# Designing a minibinder for a MarR family regulator

Our target is a bacterial MarR family transcriptional regulator: MREHIGPTPTPALCARFHRASELIGRRWTGAIIFVLLKSRCRFATLRDAIPDITDRMLCERLQELEQEGIVDRTVVPETPVRVEYALTRKGRALAAAVDAIVEWAHKWVEVDAPAAQPAKTRRLRRRA

We start from this minibinder: MLEEFKKLSREDQILYFKMAVADAAEEELNAKGLDTDENEEEEEKVFNKYFDAHLDGFLKLIQ

Structure prediction before any mutation:
């Protein structure tokens, strides 16, 4: 029984923290930010770096991150012209939070990689 | 606009197509009253169906 009868005030949820945690805690979002913190990437590089993400899901998450101002789609002046994804200043400010999660995860999180399917068969329907 | 798009690599032209197909798949589920977060497998099937059905037409349109 952790409930107190006394005058201990009930902790209040910070609305900004709640919104941030729901945004960052959506499936695949942390992985995308983690990869982009290392370098800007083309779409296919992101998809290949994140096991089991589909093209559809990556498209959706990137669009959401663009809307939130965390990721920018940048045009590289090469021949041919190329599109890359990079973190904005807002996105890069998440580096310390991501690093803290990584440190915590290395200590407390177990990766349950069942041996039954060690090399996941990628869907061959991914198209260029 | 079309000529600007043709300057992109084939990979990036297909990226924009993927983005449009993803939007269409989401819209289909929404029209059915289905929450996309709770129906990821169905949305994936719709995405793949639209992608496979329309890729060649898209490529002809821009080339």
């Amino acid at each position: 029984m952790r409930e107190h009868i006394g005058p201990t005030p009930t902790p209040a949820l910070c609305a900004r923290f709640h919104r941030a945690s729901e945004l960052i805690g959506r499936r695949w979002t942390g992985a995308i930010i983690f990869v982009l913190l290392k370098s800007r990437c083309r779409f296919a590089t992101l998809r290949d770096a994140i096991p089991d993400i589909t093209d559809r899901m990556l498209c959706e998450r990137l669009q959401e991150l663009e809307q939130e101002g965390i990721v920018d789609r940048t045009v590289v002046p090469e021949t041919p012209v190329r599109v890359e994804y990079a973190l904005t200043r807002k996105g890069r400010a998440l580096a310390a939070a991501v690093d803290a999660i990584v440190e915590w995860a290395h200590k407390w999180v177990e990766v349950d990689a069942p041996a039954a399917q060690p090399a996941k068969t990628r869907r061959l329907r991914r198209r260029a | 606009m079309l000529e600007e798009f043709k300057k992109l690599s084939r990979e990036d032209q297909i990226l924009y197509f993927k983005m449009a197909v993803a939007d269409a798949a989401e819209e289909e589920l929404n029209a059915k009253g289905l929450d996309t977060d709770e129906n990821e497998e169905e949305e994936e099937k719709v995405f793949n169906k639209y992608f496979d059905a329309h890729l060649d037409g898209f490529l002809k349109l821009i080339q």

Every structure and outcome here comes from computational prediction, and none is measured.

## D12->Q/K18->H/M19->N

Carrying D12->Q/K18->H/M19->N, the binder is predicted to bind far worse than the parent, our best design so far. In the parent, D12 and K18 form salt bridges with the target's R42 and D55, while M19 rests against its C59 and Q63. The variant has no reliable pose, and losing either charge or the greasy methionine could be responsible.

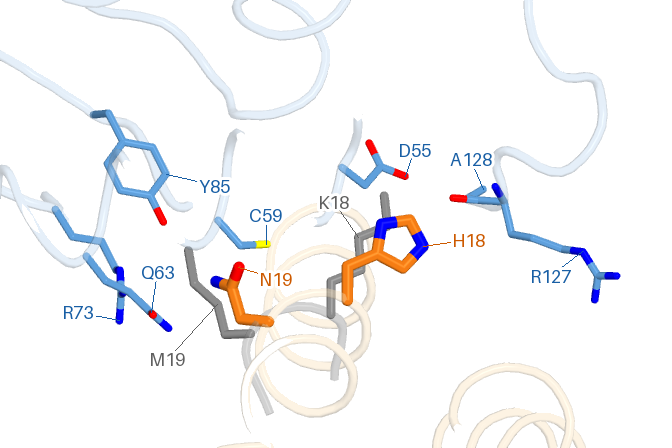
K18->H/M19->N laid onto the parent's pose near target D55, C59 and Q63, with old side chains gray, new ones orange and target residues blue. The close-ups each come from a single predicted structure, whose polar contacts are dashed; some don't hold up in repeat predictions, and the text doesn't count them.

## L8->A/D12->E/E44->M

For L8->A/D12->E/E44->M, the model expects binding to fall sharply, and it cannot place the binder with confidence. Alanine trims the side chain lying on target V81, glutamate lengthens the acid paired with target R42, and methionine cannot keep E44's salt bridges to target R56 and R123. We cannot separate these costs.

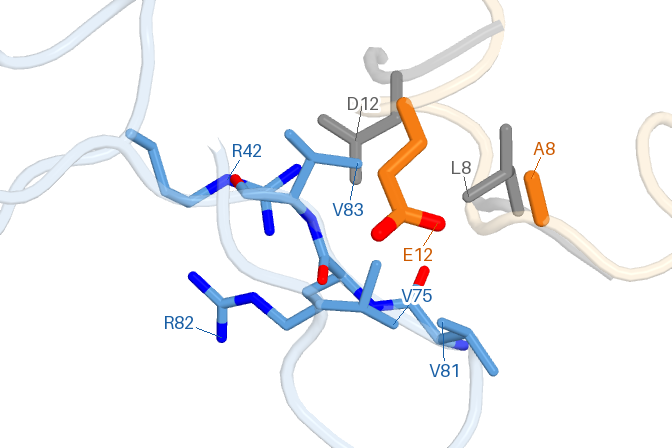
L8->A/D12->E laid onto the parent's pose near target R42, V81 and V83.

## L15->M/Y16->L/F47->L

Predicted engagement of the target by the L15->M/Y16->L/F47->L variant wanes severely, leaving no dependable pose. The original residues lie against the target: L15 on F43 and Y85, Y16 on R73, and F47 on R56. The replacements are all hydrophobic, so greasiness alone appears insufficient.

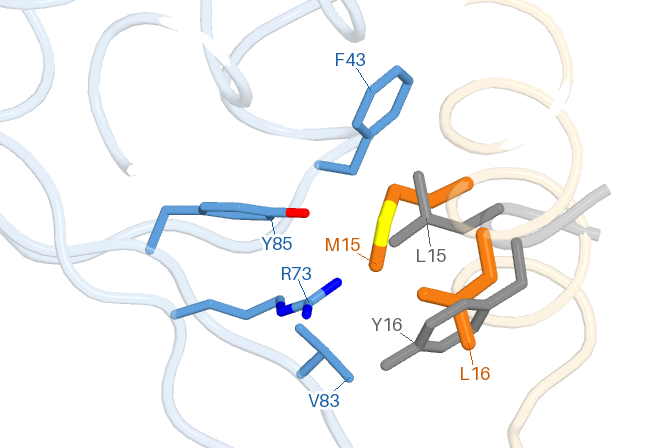
L15->M/Y16->L near target F43, R73 and Y85.

## N39->L

The N39->L variant looks, in the model, like a far worse binder than the parent, with no settled pose. N39 sits in a binder loop and makes no lasting target contact, so the interface doesn't explain this. Perhaps asparagine helps shape the loop.

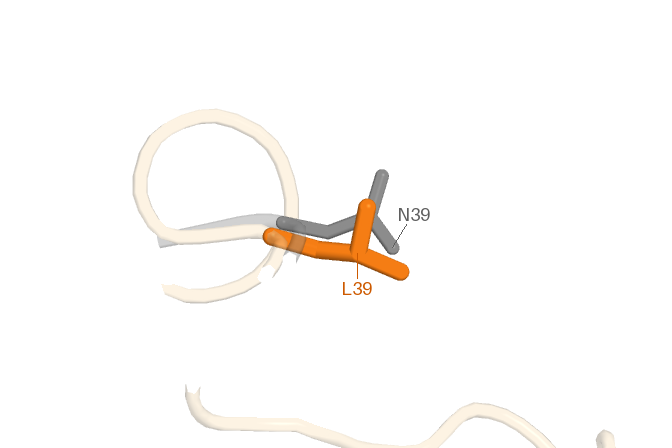
N39->L, with no target residue close enough to show.

## D23->L/N48->Y/F51->M

With D23->L/N48->Y/F51->M, the binder is predicted to bind worse than the parent. Position 23 still only grazes target Q63, and position 48 still has no steady partner. Binder M19 gains a backbone hydrogen bond to Q63, but positions 51 and 14 lose their packing on R127 and A128 in the target's tail. No single cause stands out.

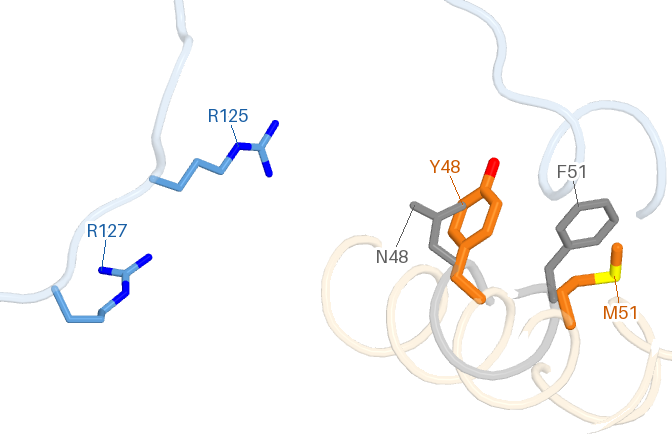
N48->Y/F51->M near target R125 and R127.

## D12->W/I14->A/D52->M

For D12->W/I14->A/D52->M, we get a steep fall in predicted binding and no trustworthy pose. I14 touches target A128 in the parent, and D52 has no regular contact. My suspicion falls on the bulky tryptophan, which replaces a small acid that pairs with target R42 and hydrogen-bonds to the backbone of target V83.

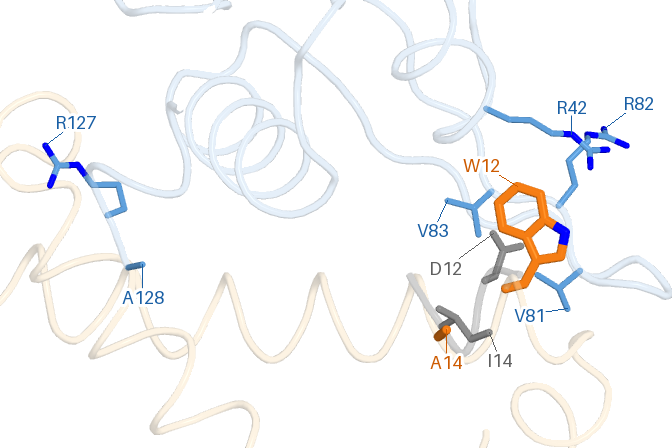
D12->W/I14->A near target R42, V83 and A128.

## E11->Q

Modelled engagement by the E11->Q variant drops drastically, and the pose becomes uncertain. E11, in the binder's second helix, forms a salt bridge with target R42. Glutamine is nearly the same shape but neutral, so this lone mutation suggests that the charge matters.

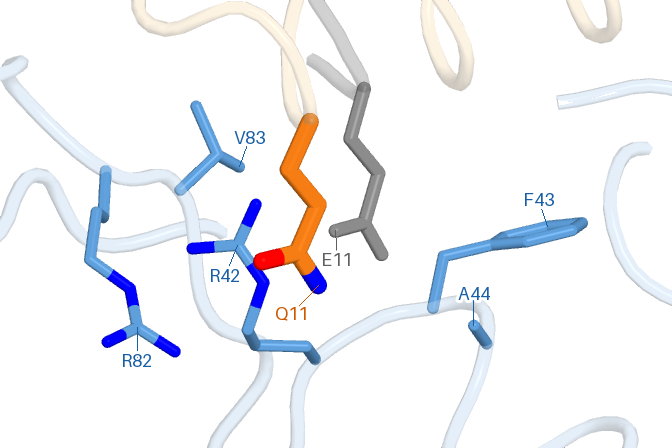
E11->Q laid onto the parent's pose near target R42, F43 and A44.

## L15->T/D23->N/E38->D

The L15->T/D23->N/E38->D variant looks like a better binder in the prediction, and becomes the parent. The smaller T15 keeps target F43 but gives up Y85, and binder M19 now reaches the target's Y85 and L62. N23 turns a glancing touch on target Q63 into a hydrogen bond. D38 has no steady contact, and binder I14 leaves target A128. Either the repacking or the hydrogen bond could account for the gain.

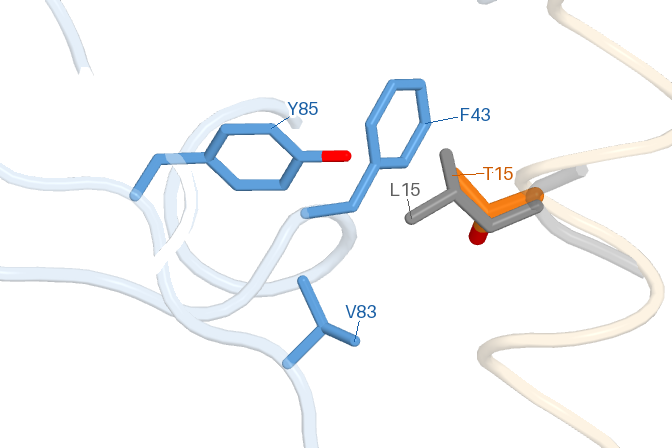
L15->T near target F43, V83 and Y85.

## N48->D

Carrying N48->D, the binder is expected to bind better than the parent, so we keep it. Neither residue at this third-helix position holds a steady target contact, so direct contacts offer no explanation. The target's R122 and R123 are nearby, though, and a negative charge may attract them from a distance.

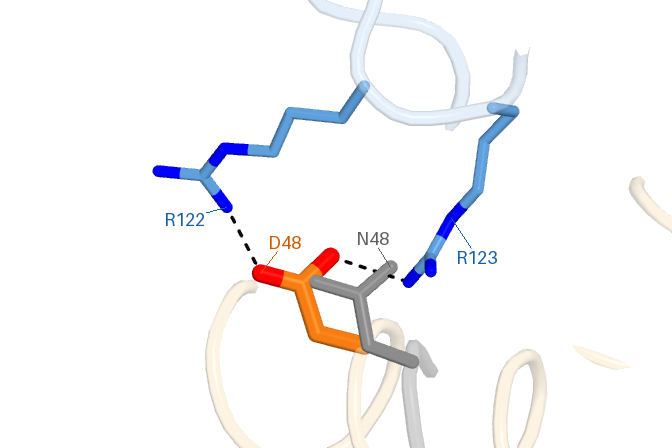
N48->D near target R122 and R123.

## E44->Y

For E44->Y, the model expects binding to fall a long way, and finds no convincing pose. E44, on the binder's third helix, hydrogen-bonds to target T54, forms a salt bridge with R56 and packs against both. Tyrosine can hydrogen-bond too, but it is bulkier and uncharged, which probably spoils that arrangement.

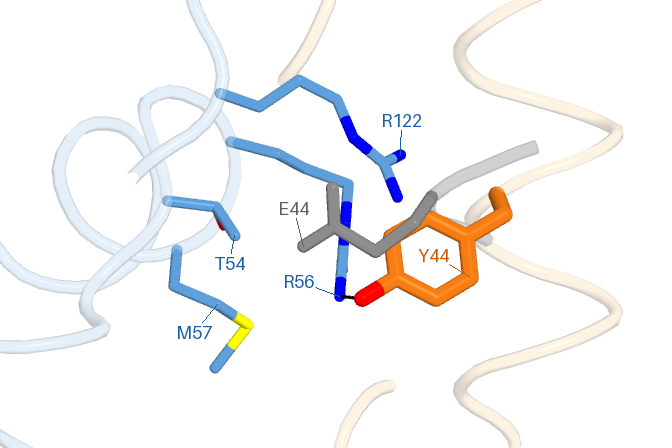
E44->Y near target T54, R56 and M57.

## E26->K/L34->Y/F47->A

Engagement by the E26->K/L34->Y/F47->A variant is predicted to weaken greatly. K26 replaces a like-charge encounter with target E60 by salt bridges to E60 and E64, but comes close to the target's positive R26. Position 34 has no stable contact either way, and A47 still touches target R56, with much less side chain to offer. New salt bridges, we see, don't guarantee a better prediction.

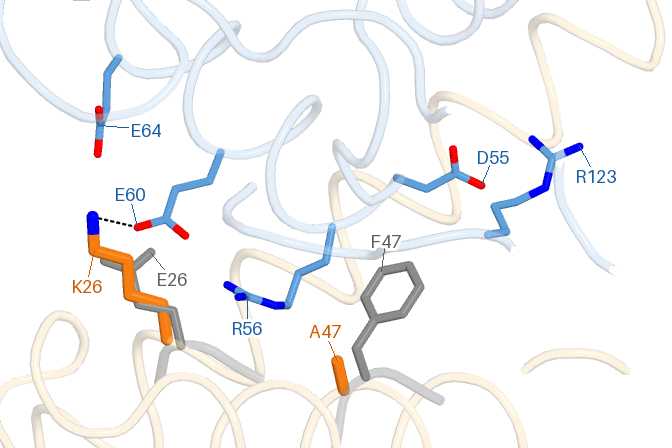
E26->K/F47->A near target R56, E60 and E64.

## N39->L

On the present parent, the N39->L variant looks like a worse binder to the model. The drop is milder than before, and this time a pose survives. Neither residue contacts the target steadily, so I again suspect an effect on the binder's own loop.

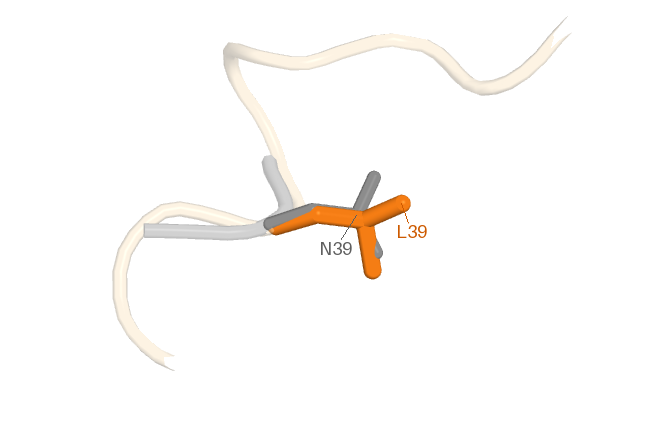
N39->L, with no target residue within drawing distance.

## E44->L

With E44->L, the binder is predicted to bind far worse than the parent, without a credible pose. Leucine is close to glutamate in size, yet offers neither the hydrogen bond to target T54 nor the salt bridge to R56. Taken with tyrosine, this points to lost polar chemistry more than to added bulk.

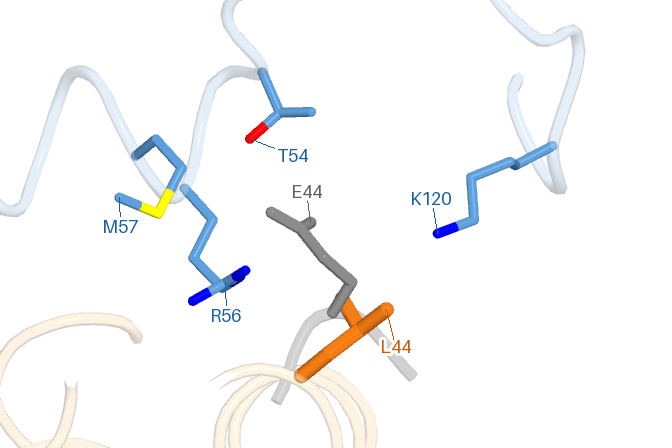
E44->L near target T54, R56 and M57.

## Y16->E/E26->K/D48->N

For Y16->E/E26->K/D48->N, the model expects binding to hold about steady, and the parent stays. E16 swaps packing on target R73 for a salt bridge, K26 pairs with target E60 and E64, and binder L55 picks up target R127. N48, still without a steady contact, undoes an earlier favorable mutation, so gains and losses may cancel.

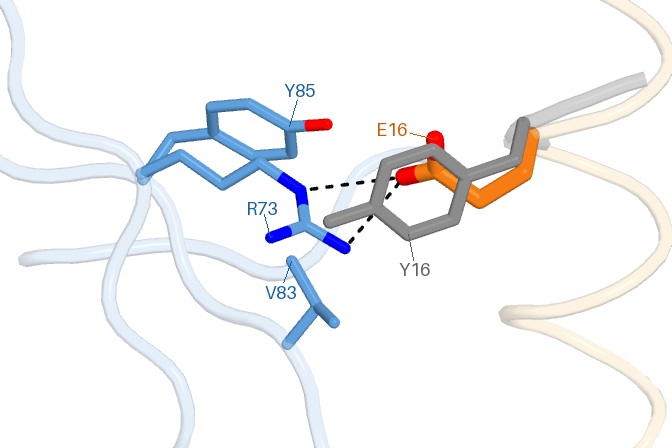
Y16->E near target R73, V83 and Y85.

## E11->Y/F47->L/D48->K

Computed engagement by the E11->Y/F47->L/D48->K variant falls away sharply, and no clear pose remains. Tyrosine removes the charge paired with target R42, leucine replaces the ring on target R56, and lysine puts a positive charge near the target's basic tail. Given E11->Q, the first might suffice alone.

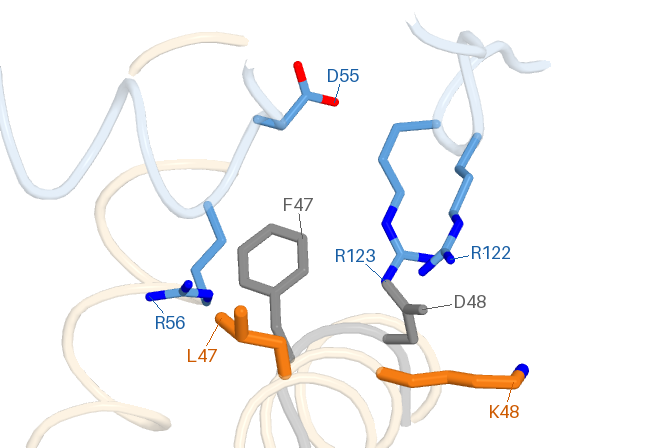
F47->L/D48->K laid onto the parent's pose near target R56, R122 and R123.

## S9->N/E11->D/F51->Q

The S9->N/E11->D/F51->Q variant looks like a worse binder than the parent in the prediction. N9 keeps the hydrogen bonds to target R42 and the V81 backbone, while its packing shifts from target P80 to R82. Position 51 has no steady contact before or after. D11 retains the charge but only brushes R42, suggesting that glutamate's reach matters too.

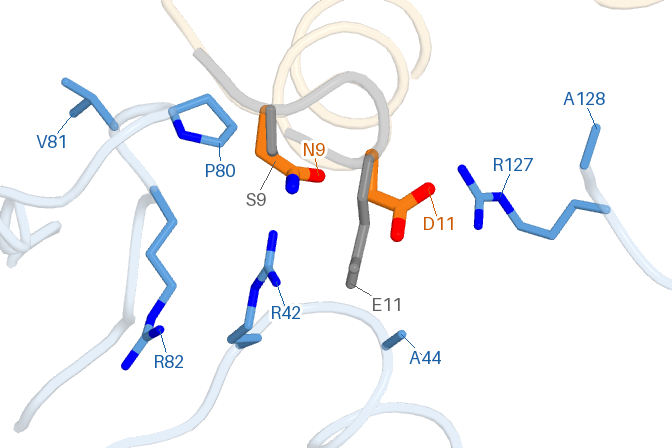
S9->N/E11->D near target R42, P80, V81 and R82.

## D12->V/M19->L/E44->F

Carrying D12->V/M19->L/E44->F, the binder is expected to bind far worse, with no reliable placement. The acids paired with target R42 and R56 both turn hydrophobic, and branched leucine replaces the flexible methionine nestled among target C59, L62, Q63 and Y85. Earlier trials suggest that losing E44 could be enough, so we learn little about the others.

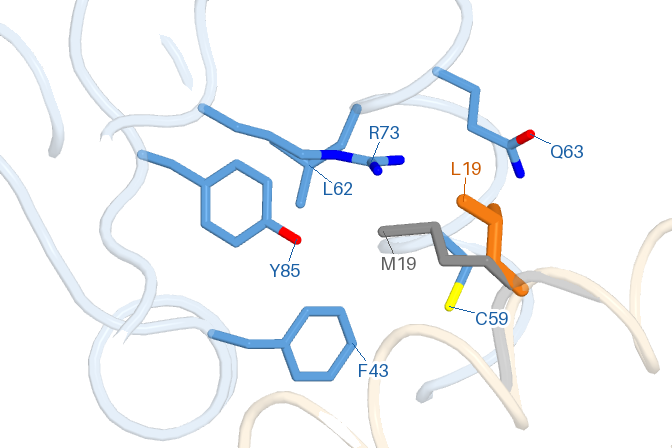
M19->L laid onto the parent's pose near target C59, L62, Q63 and Y85.

## Y16->H/E43->D/F47->L

For Y16->H/E43->D/F47->L, the model expects a large fall in binding and cannot settle on a pose. Histidine offers target R73 a smaller ring. Binder E43 and F47 both lie against target R56, E43 also forming a salt bridge. Shortening one and removing the other's ring may loosen their hold on that arginine.

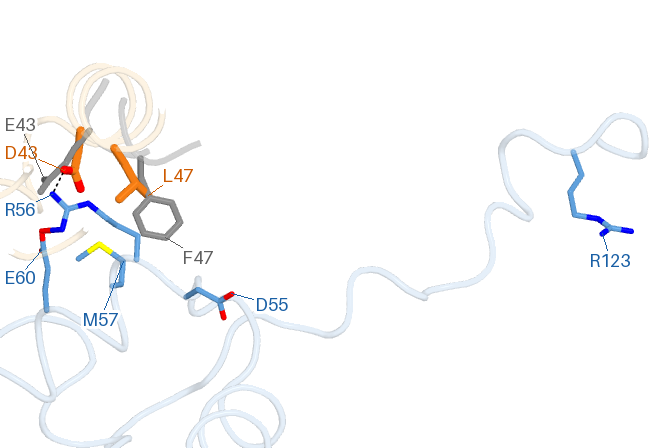
E43->D/F47->L near target D55, R56 and E60.

## L8->Y/Y16->D/D48->E

Predicted engagement by the L8->Y/Y16->D/D48->E variant strengthens, and we carry it forward. Where L8 touches only target V81, the broader Y8 also covers V75 and V83. D16 trades packing on target R73 for a salt bridge, and E48 keeps its charge without a steady contact. Both new interactions are plausible contributors, though neither is tested alone.

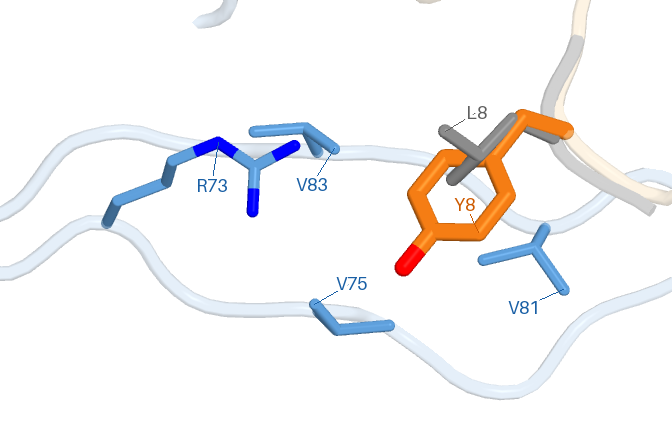
L8->Y near target V75, V81 and V83.

## The resulting design

That variant is our best overall, with a confidently modelled interface and far better predicted binding than the start. It carries L8->Y/L15->T/Y16->D/D23->N/E38->D/N48->E.

Here is its sequence: MLEEFKKYSREDQITDFKMAVANAAEEELNAKGLDTDDNEEEEEKVFEKYFDAHLDGFLKLIQ

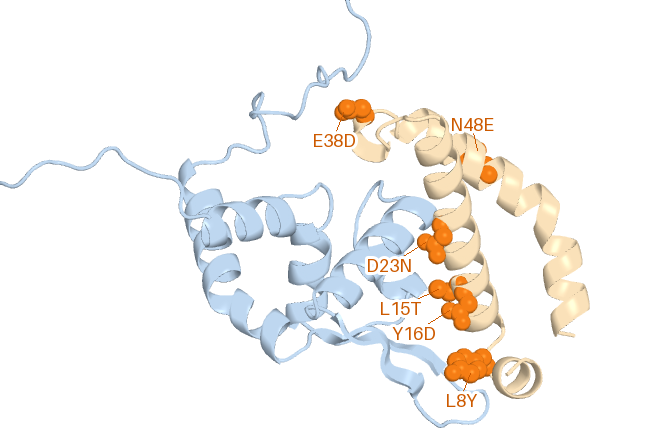
The whole final complex, with the target pale blue, the binder pale orange and side chains that differ from the start as orange spheres.

## What this target wants

Above all, the predictions favor acids facing the target's arginines. Binder E11 and D12 meet R42, E43 and E44 meet R56, and D16, D37 and E40 meet R73, R26 and R27, respectively. Single mutations give the firmest evidence, supporting glutamate at binder positions 11 and 44 and a negative charge at 48.

Around these charges, the favored design hydrogen-bonds through K7 and S9 to the target's V81 backbone and lays aromatic Y8 across the neighboring valines. Small T15 and flexible M19 share target F43, with M19 extending to C59, L62 and Q63. Polar N23 hydrogen-bonds to target Q63, K18 pairs with target D55, and the ring of F47 rests on target R56. These preferences are less certain, since the positions change only in groups or not at all.

The predictions discourage neutralizing binder E11, making E44 hydrophobic, or putting leucine at loop position 39. More tentatively, they discourage shortening E11 or E43 and replacing D12 or F47, since every combination that does so fares worse.